Swapping side chains on a minibinder for a Bifidobacterium NUDIX hydrolase

The starting design is a 90-residue helical minibinder that lays its first two helices against a NUDIX hydrolase from Bifidobacterium. All structures and outcomes here are computed, coming from a model's prediction and assessment of each interface, and none has been checked by experiment.

Target sequence: MIRRSSIIAINDGNRYLLYHDVNWDCDFFPNHTTAATEPENVRLLAEYLSNGFDIPQDDFTLTRIGSESHDKYSTEHHETRHYEYTLYKANIKRMPDAWKTDRFHVDSKDCVWMTTDRMLADPVIRERNSDVIGMVRDRL

Starting binder sequence: NEEEIRISLYFEIMELFDKAAEYADPKYIATLMKIDQEFMNKYANMPEDKQLEFLRKFASIISRLVEAAKKGDNDGVEEAAKQLEDLIAQ

A model of the two together, with the target as the first chain:
């Protein structure tokens, strides 16, 4: 079926926050299934980011950047799947002290700051995420 | 609150679409894709005060579609698919 995913780009200078997704077995942008309407989605994503990455909702805002559709071969399922990605930028008003290091751990997630150049230099990250990385580079 | 209920039902419906695609005879995949797109177009454009009732009805029918698909009951799948299309057309 159609996979609808929202991607949250959080930058510190020219680096973006990634976390190690255990099921994806790869560093990836914070992401969540897209809700049906933009107001619902923004509230859902704010809650997701706040609870999942331990940042108070008052300390950031989310800006919708745009959406892209991609057909992508899933090696896990041996089929092509249709993805709809919606890109959001998190504007951090006050960064948590825990995030102020190159790598950190929050809510059982291993997080890392990484430039898009470094993402593309990693064969696993590039192979699995080049479409989203391209979207981030092209629009941000 | 009502928004949380709508969001929860929406995600339940998305999961039920995935289950329908998993269990149904492959000949129904194109129909399910069409219904998915029609559901999104309808839901995104309908009045907010009608959304919760629509989601509840949709969830009920697609749940029956999934149960029919699990049993290999193609007539039940086709009947539920028609009911989904009729609901969208209202």
């Amino acid at each position: 079926m159609i996979r609808r995913s929202s991607i949250i780009a959080i930058n510190d200078g020219n680096r973006y926050l990634l976390y190690h997704d255990v099921n994806w077995d790869c560093d990836f942008f914070p992401n969540h299934t897209t809700a049906a309407t933009e107001p619902e989605n923004v509230r859902l994503l704010a809650e997701y980011l706040s609870n999942g990455f331990d940042i108070p909702q008052d300390d950031f805002t989310l800006t919708r950047i745009g959406s892209e559709s991609h057909d992508k071969y899933s090696t896990e399922h041996h089929e092509t799947r249709h993805y709809e990605y919606t890109l959001y930028k998190a504007n951090i008003k006050r960064m948590p002290d825990a995030w102020k290091t190159d790598r950190f751990h929050v809510d059982s997630k291993d997080c890392v700051w990484m430039t898009t150049d470094r993402m593309l230099a990693d064969p696993v990250i590039r192979e699995r995420n080049s479409d989203v990385i391209g979207m981030v580079r092209d629009r941000l | 609150n009502e928004e949380e209920i709508r969001i929860s039902l929406y995600f339940e419906i998305m999961e039920l679409f995935d289950k329908a695609a998993e269990y149904a005879d492959p000949k129904y995949i194109a129909t399910l894709m069409k219904i998915d797109q029609e559901f999104m177009n309808k839901y995104a454009n309908m009045p907010e005060d009608k959304q919760l009732e629509f989601l509840r009805k949709f969830a009920s029918i697609i749940s029956r579609l999934v149960e029919a698909a699990k049993k290999g009951d193609n007539d039940g799948v086709e009947e539920a698919a028609k009911q989904l299309e009729d609901l969208i057309a209202q």

The binder's first helix begins beside a target helix, where binder E3 and R6 form salt bridges with target R43 and E40, respectively. Further along, binder Y10 covers the target's loop residues A35 and A36, while binder F11 touches target H32 through A35 and L44. Binder F17, A21, L32, M33 and D36 gather around the target's first residue, M1. From the second helix, D36 also pairs with target R4, M40 leans on that same arginine, and Y43 reaches target A36.

A script chooses the swaps. Each mutant is built from and compared with the best design so far, called the parent.

What does L32M+Y43M do to the second helix's contacts?

Prediction: The modelled interaction gets much weaker. In the parent, binder L32 touches target M1 and binder Y43 touches target A36. The mutant cannot be placed reliably, so its contacts are unknown. Flexible methionines may fill these spots less well than a branched leucine and an aromatic ring, though either swap could be responsible.

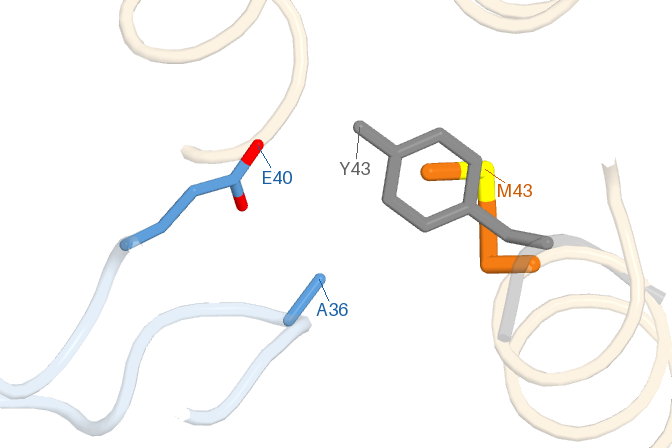
Y43M beside target A36 and E40, with the mutant laid onto the parent's pose, the old side chain gray, the new one orange and target residues blue. The close-ups each come from a single predicted structure, whose polar contacts are dashed; the description keeps to bonds found in a majority of the models.

How does F11L+Q51L fare?

Prediction: Predicted affinity increases sharply, and this mutant becomes the parent. Binder L11 keeps the phenylalanine's contacts with target H32, T33 and L44 but gives up T34 and A35. Position 51, on the third helix, has no lasting target contact before or after. Elsewhere, binder M40 gains target A36, binder Y43 reaches target T37 and hydrogen bonds to target E40, and binder M33 loses target I2. The smaller leucine plausibly lets the second helix settle against the target, although neither swap is tested alone.

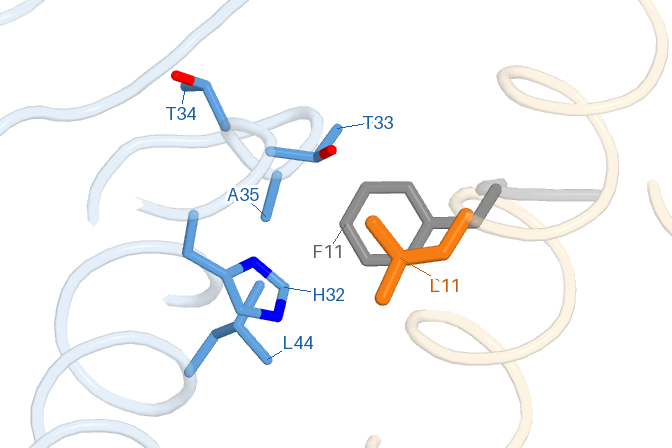
F11L with target H32, T33, T34, A35 and L44.

What happens with Y10E+A21S?

Prediction: The pair is predicted to be very harmful. Binder Y10 lies on target A35 and A36 in the parent, and binder A21 touches target M1. No dependable pose emerges for the mutant. Both swaps bring polar groups to nonpolar side chains, which probably offer little in return for the water those groups must shed.

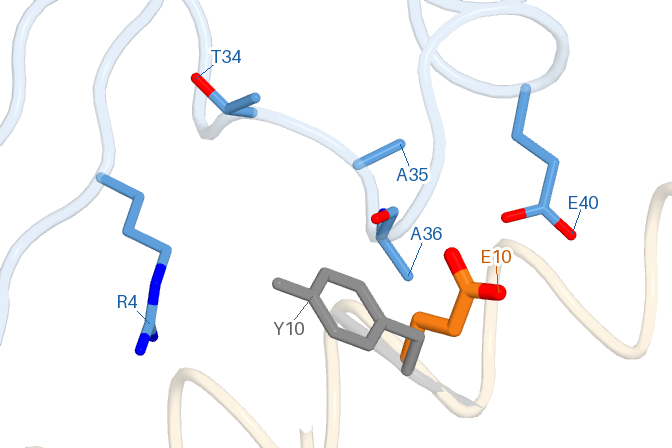
Y10E, overlaid on the parent's pose, with target R4, T34, A35, A36 and E40.

What if two aspartates are replaced, as in D18H+D36A?

Prediction: This is a far poorer predicted binder. The parent's D18 only grazes target M1, while its D36 rests against M1 and forms a salt bridge with target R4. Neither new residue holds a steady contact, and the binder sits differently. Losing the charge pair is the likelier cause, though H18 may contribute.

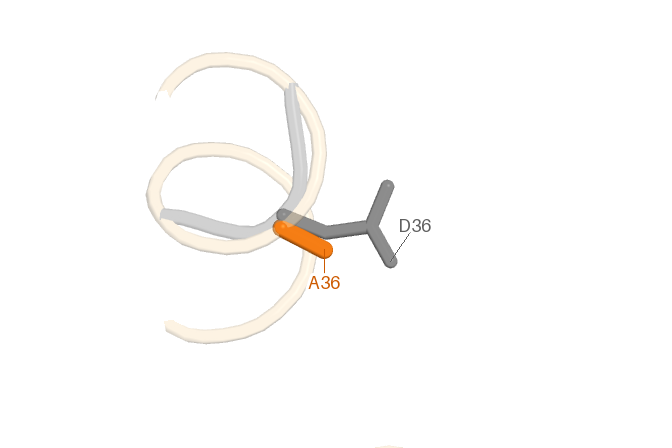
D36A, with the parent laid onto the mutant's pose and no target residue near enough to draw.

How about E4Q+Y10L?

Prediction: Predicted affinity decreases steeply. Binder E4 sits near target E47, so neutralizing it should ease a repulsion, yet the mutant finds no convincing position on the target. One reading is that leucine cannot replace the broad face that binder Y10 presents to target A35 and A36.

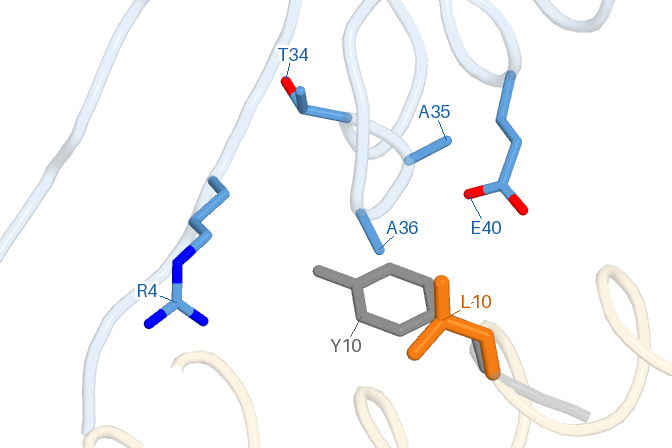
Y10L in the parent's pose, near target R4, T34, A35, A36 and E40.

Where does R6Q+A21E lead?

Prediction: The combination is computed to be strongly unfavorable. Glutamine lacks the charge with which binder R6 pairs with target E40, and glutamate puts a larger, charged group where binder A21 meets target M1. Either could do damage, and the mutant's placement is too uncertain to tell which.

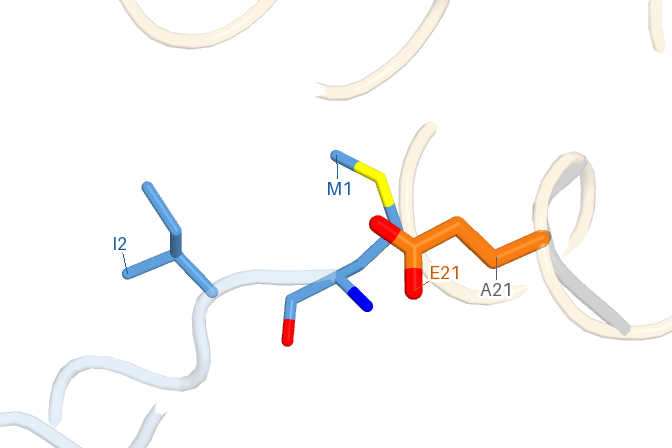
A21E, superimposed on the parent's pose, beside target M1 and I2.

What is the effect of Y10I+M40Q?

Prediction: The modelled interaction becomes far weaker, with no trustworthy pose. In the parent, binder Y10 and M40 both touch target A36, with Y10 also covering target A35 and M40 lying along target R4. Trading the ring for isoleucine and the methionine for a polar amide may undo this shared nonpolar patch.

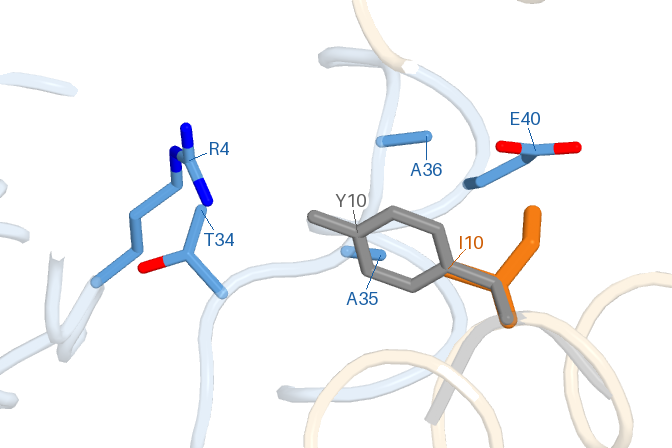
Y10I placed in the parent's pose, with target R4, T34, A35, A36 and E40.

What comes of adding charges through L32R+M40E?

Prediction: These swaps are predicted to be highly harmful. A glutamate at binder position 40 could in principle pair with target R4, but no reliable complex supports that. Binder L32 normally meets target M1, and binder M40 meets target R4 and A36, so the loss of hydrophobic packing is a reasonable explanation.

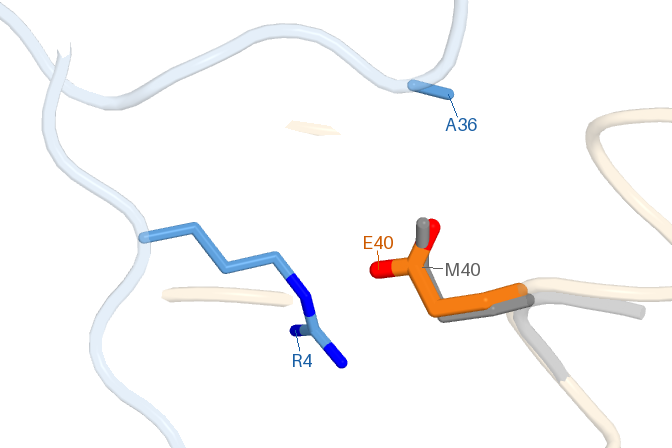
Binder swap M40E, overlaid on the parent's pose, with target R4 and A36.

How does the design respond to Y10L+M40P?

Prediction: It becomes a much poorer predicted binder, and its position is unresolved. The tyrosine and methionine that flank target A36 are again both gone. Proline also lacks the backbone hydrogen needed for helical hydrogen bonding, so it may distort the binder's second helix.

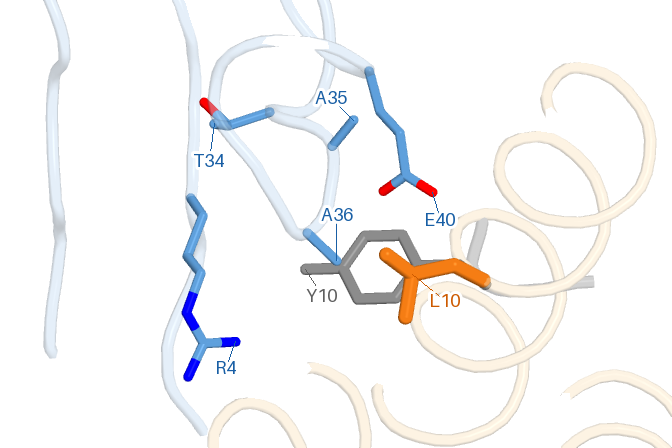
Y10L laid onto the parent's pose, alongside target R4, T34, A35, A36 and E40.

What do the swaps E4D+I7L change?

Prediction: Predicted affinity decreases greatly. Binder position 4 trades its closeness to target E47 for a salt bridge with target R43. However, binder I7 touches target E40 and L44, whereas L7 keeps only L44. Binder R6 also loses its bridge to target E40, and binder Y43 leaves target T37. Isoleucine's shape may help hold the binder in register with the target helix, a role the new salt bridge does not appear to replace.

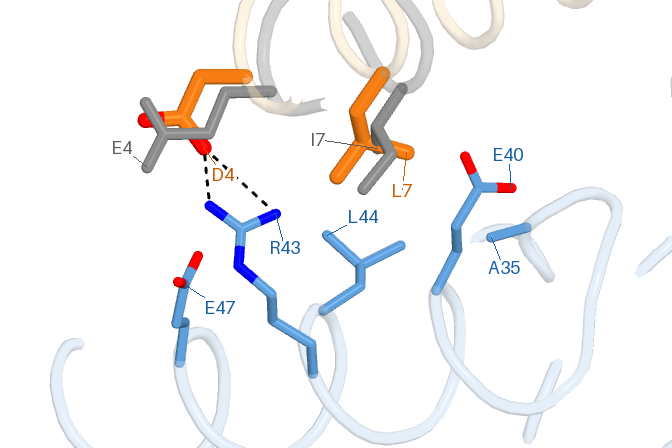
I7L and E4D with target A35, E40, R43, L44 and E47.

What follows from L11I+D18A?

Prediction: This pair is computed to be very unfavorable, and the binder cannot be positioned with confidence. The parent's L11 fits against target H32, T33 and L44, while its D18 only brushes target M1. That points tentatively to isoleucine, which branches closer to the backbone than leucine and may fit poorly here. An effect of D18A cannot be excluded.

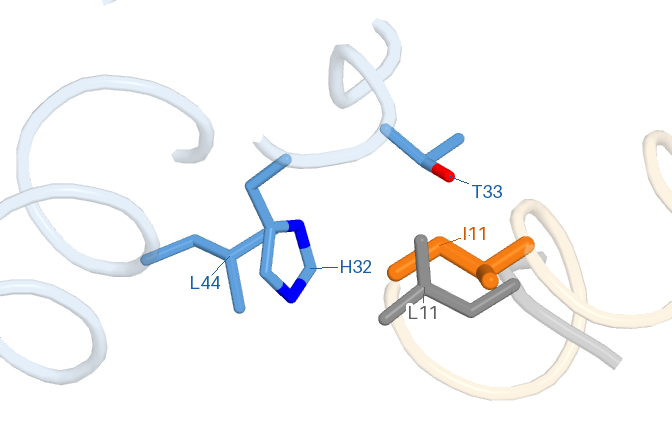
L11I with target H32, T33 and L44.

How does E3M+E4D play out?

Prediction: The mutant is a better predicted binder and takes over as parent. Binder M3 gives up the glutamate's salt bridge but lies against both target E40 and R43. Binder D4 now supplies the bridge to R43, though it remains near the like-charged target E47. Binder I7 also gains target R43, while binder Q37 loses target I2. The swaps seem to divide the work, one adding nonpolar contact and the other keeping the charge pair. Since E4D also appears in E4D+I7L, a far poorer predicted binder, it is no guarantee of improvement.

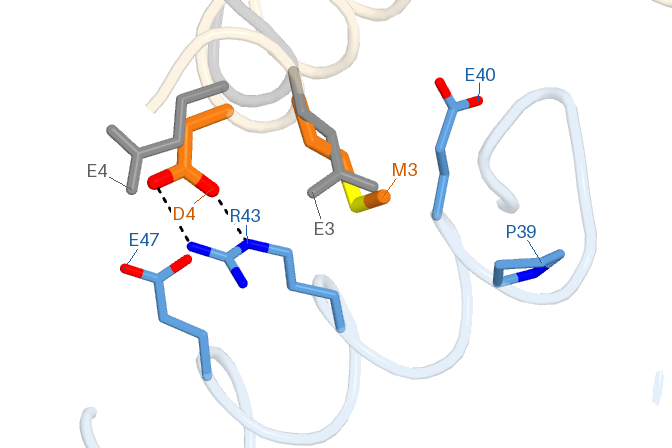
E3M and E4D with target P39, E40, R43 and E47.

What about L11V+M33L?

Prediction: The modelled interaction weakens markedly. Binder V11 retains target H32 but loses the T33 and L44 contacts that leucine makes, while binder position 33 touches target M1 with either side chain. Binder M14 picks up target T33, and binder Y43 loses target T37. Valine's shorter reach looks like the main problem, although the swaps are not separated.

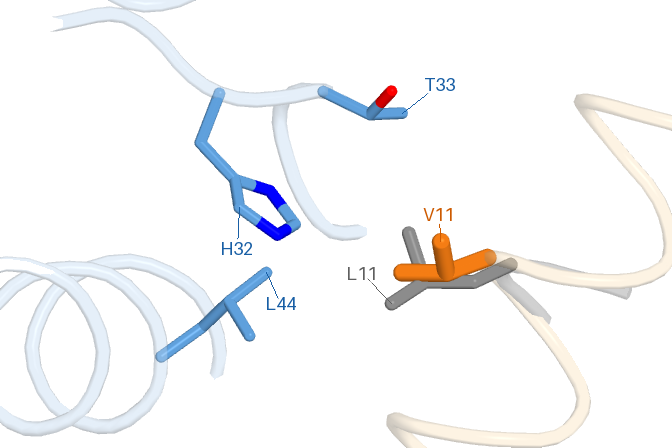
L11V next to target H32, T33 and L44.

What happens when E12K+R64K introduces two lysines?

Prediction: The change is predicted to be severely harmful. Binder position 12 has no persistent target contact in either form. On the third helix, binder K64 skims target V22 and N23, where arginine has no steady partner, and binder I7 loses target R43. These small differences do not explain so large a drop.

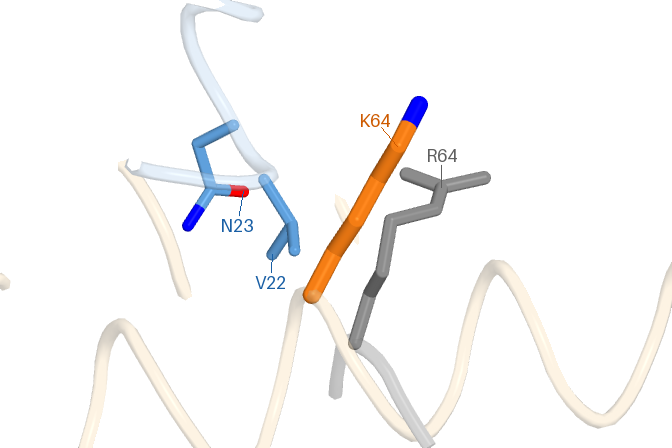
R64K near target V22 and N23, with the parent laid onto the mutant's pose.

What does Y10E+D18W bring?

Prediction: Predicted affinity decreases by a wide margin. In the parent, binder Y10 covers target A35 and A36, while binder D18 makes only glancing contact with target M1 and R3. The mutant has no reliable placement, so there is no telling whether the bulky tryptophan finds a partner or gets in the way. Every mutant that replaces Y10, whether with glutamate, leucine or isoleucine, fares badly, which suggests that the ring matters, although each carries a second swap.

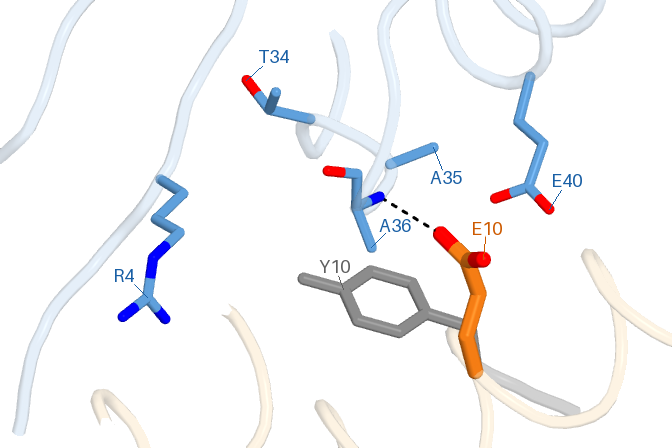
Y10E with target R4, T34, A35, A36 and E40.

How does E22D+Y23N compare with the parent?

Prediction: It is predicted to be harmless, leaving things essentially unchanged, and the parent is kept. Neither original residue engages the target steadily. Binder D22 gains a salt bridge with target R81, while binder N23 makes no lasting contact. A charge pair at the rim may be worth little because water competes for both partners.

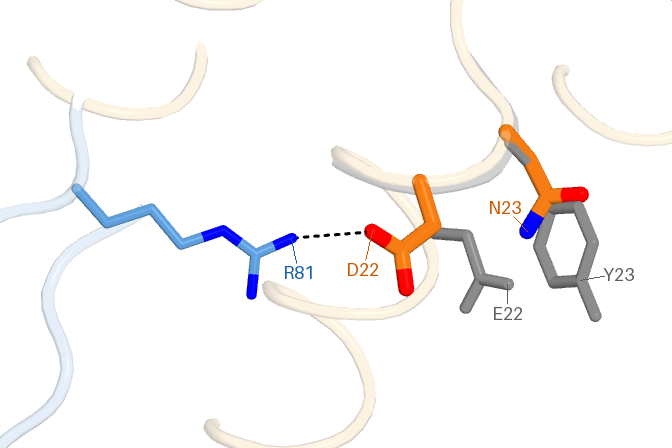
E22D and Y23N with target R81.

The best design overall carries E3M+E4D+F11L+Q51L. It is a far better predicted binder than the starting design, and its interface is modelled with confidence.

Final binder sequence: NEMDIRISLYLEIMELFDKAAEYADPKYIATLMKIDQEFMNKYANMPEDKLLEFLRKFASIISRLVEAAKKGDNDGVEEAAKQLEDLIAQ

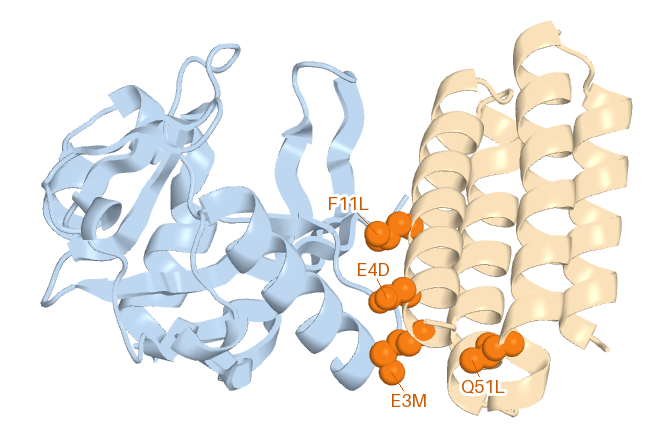
The whole final complex, with the target pale blue, the binder pale orange and side chains that differ from the start as orange spheres.

So what does this target want from a binder? Because the swaps come in pairs, preferences at single positions are inferences. Along the target helix, the predictions favor nonpolar packing flanked by complementary charges: binder M3 and I7 against target E40 and R43, an acid at binder position 4 for R43, and an arginine at position 6 for E40. Against target H32, T33 and L44, they favor leucine at binder position 11 over bulkier phenylalanine or the beta-branched isoleucine and valine.

Over the target's A35 to T37 loop, the predictions favor keeping the binder's aromatic Y10 and Y43, the latter also hydrogen bonding to target E40. Target M1 appears best served by a nonpolar cradle of binder F17, A21, L32 and M33, and target R4 by the binder's acidic D36 with M40 alongside. The predictions argue against removing the ring at binder position 10, reshaping I7, dropping the charges at 6 or 36, putting polar groups at 21, 32 or 40, and placing proline within the second helix. An extra salt bridge at the edge brings no clear predicted gain.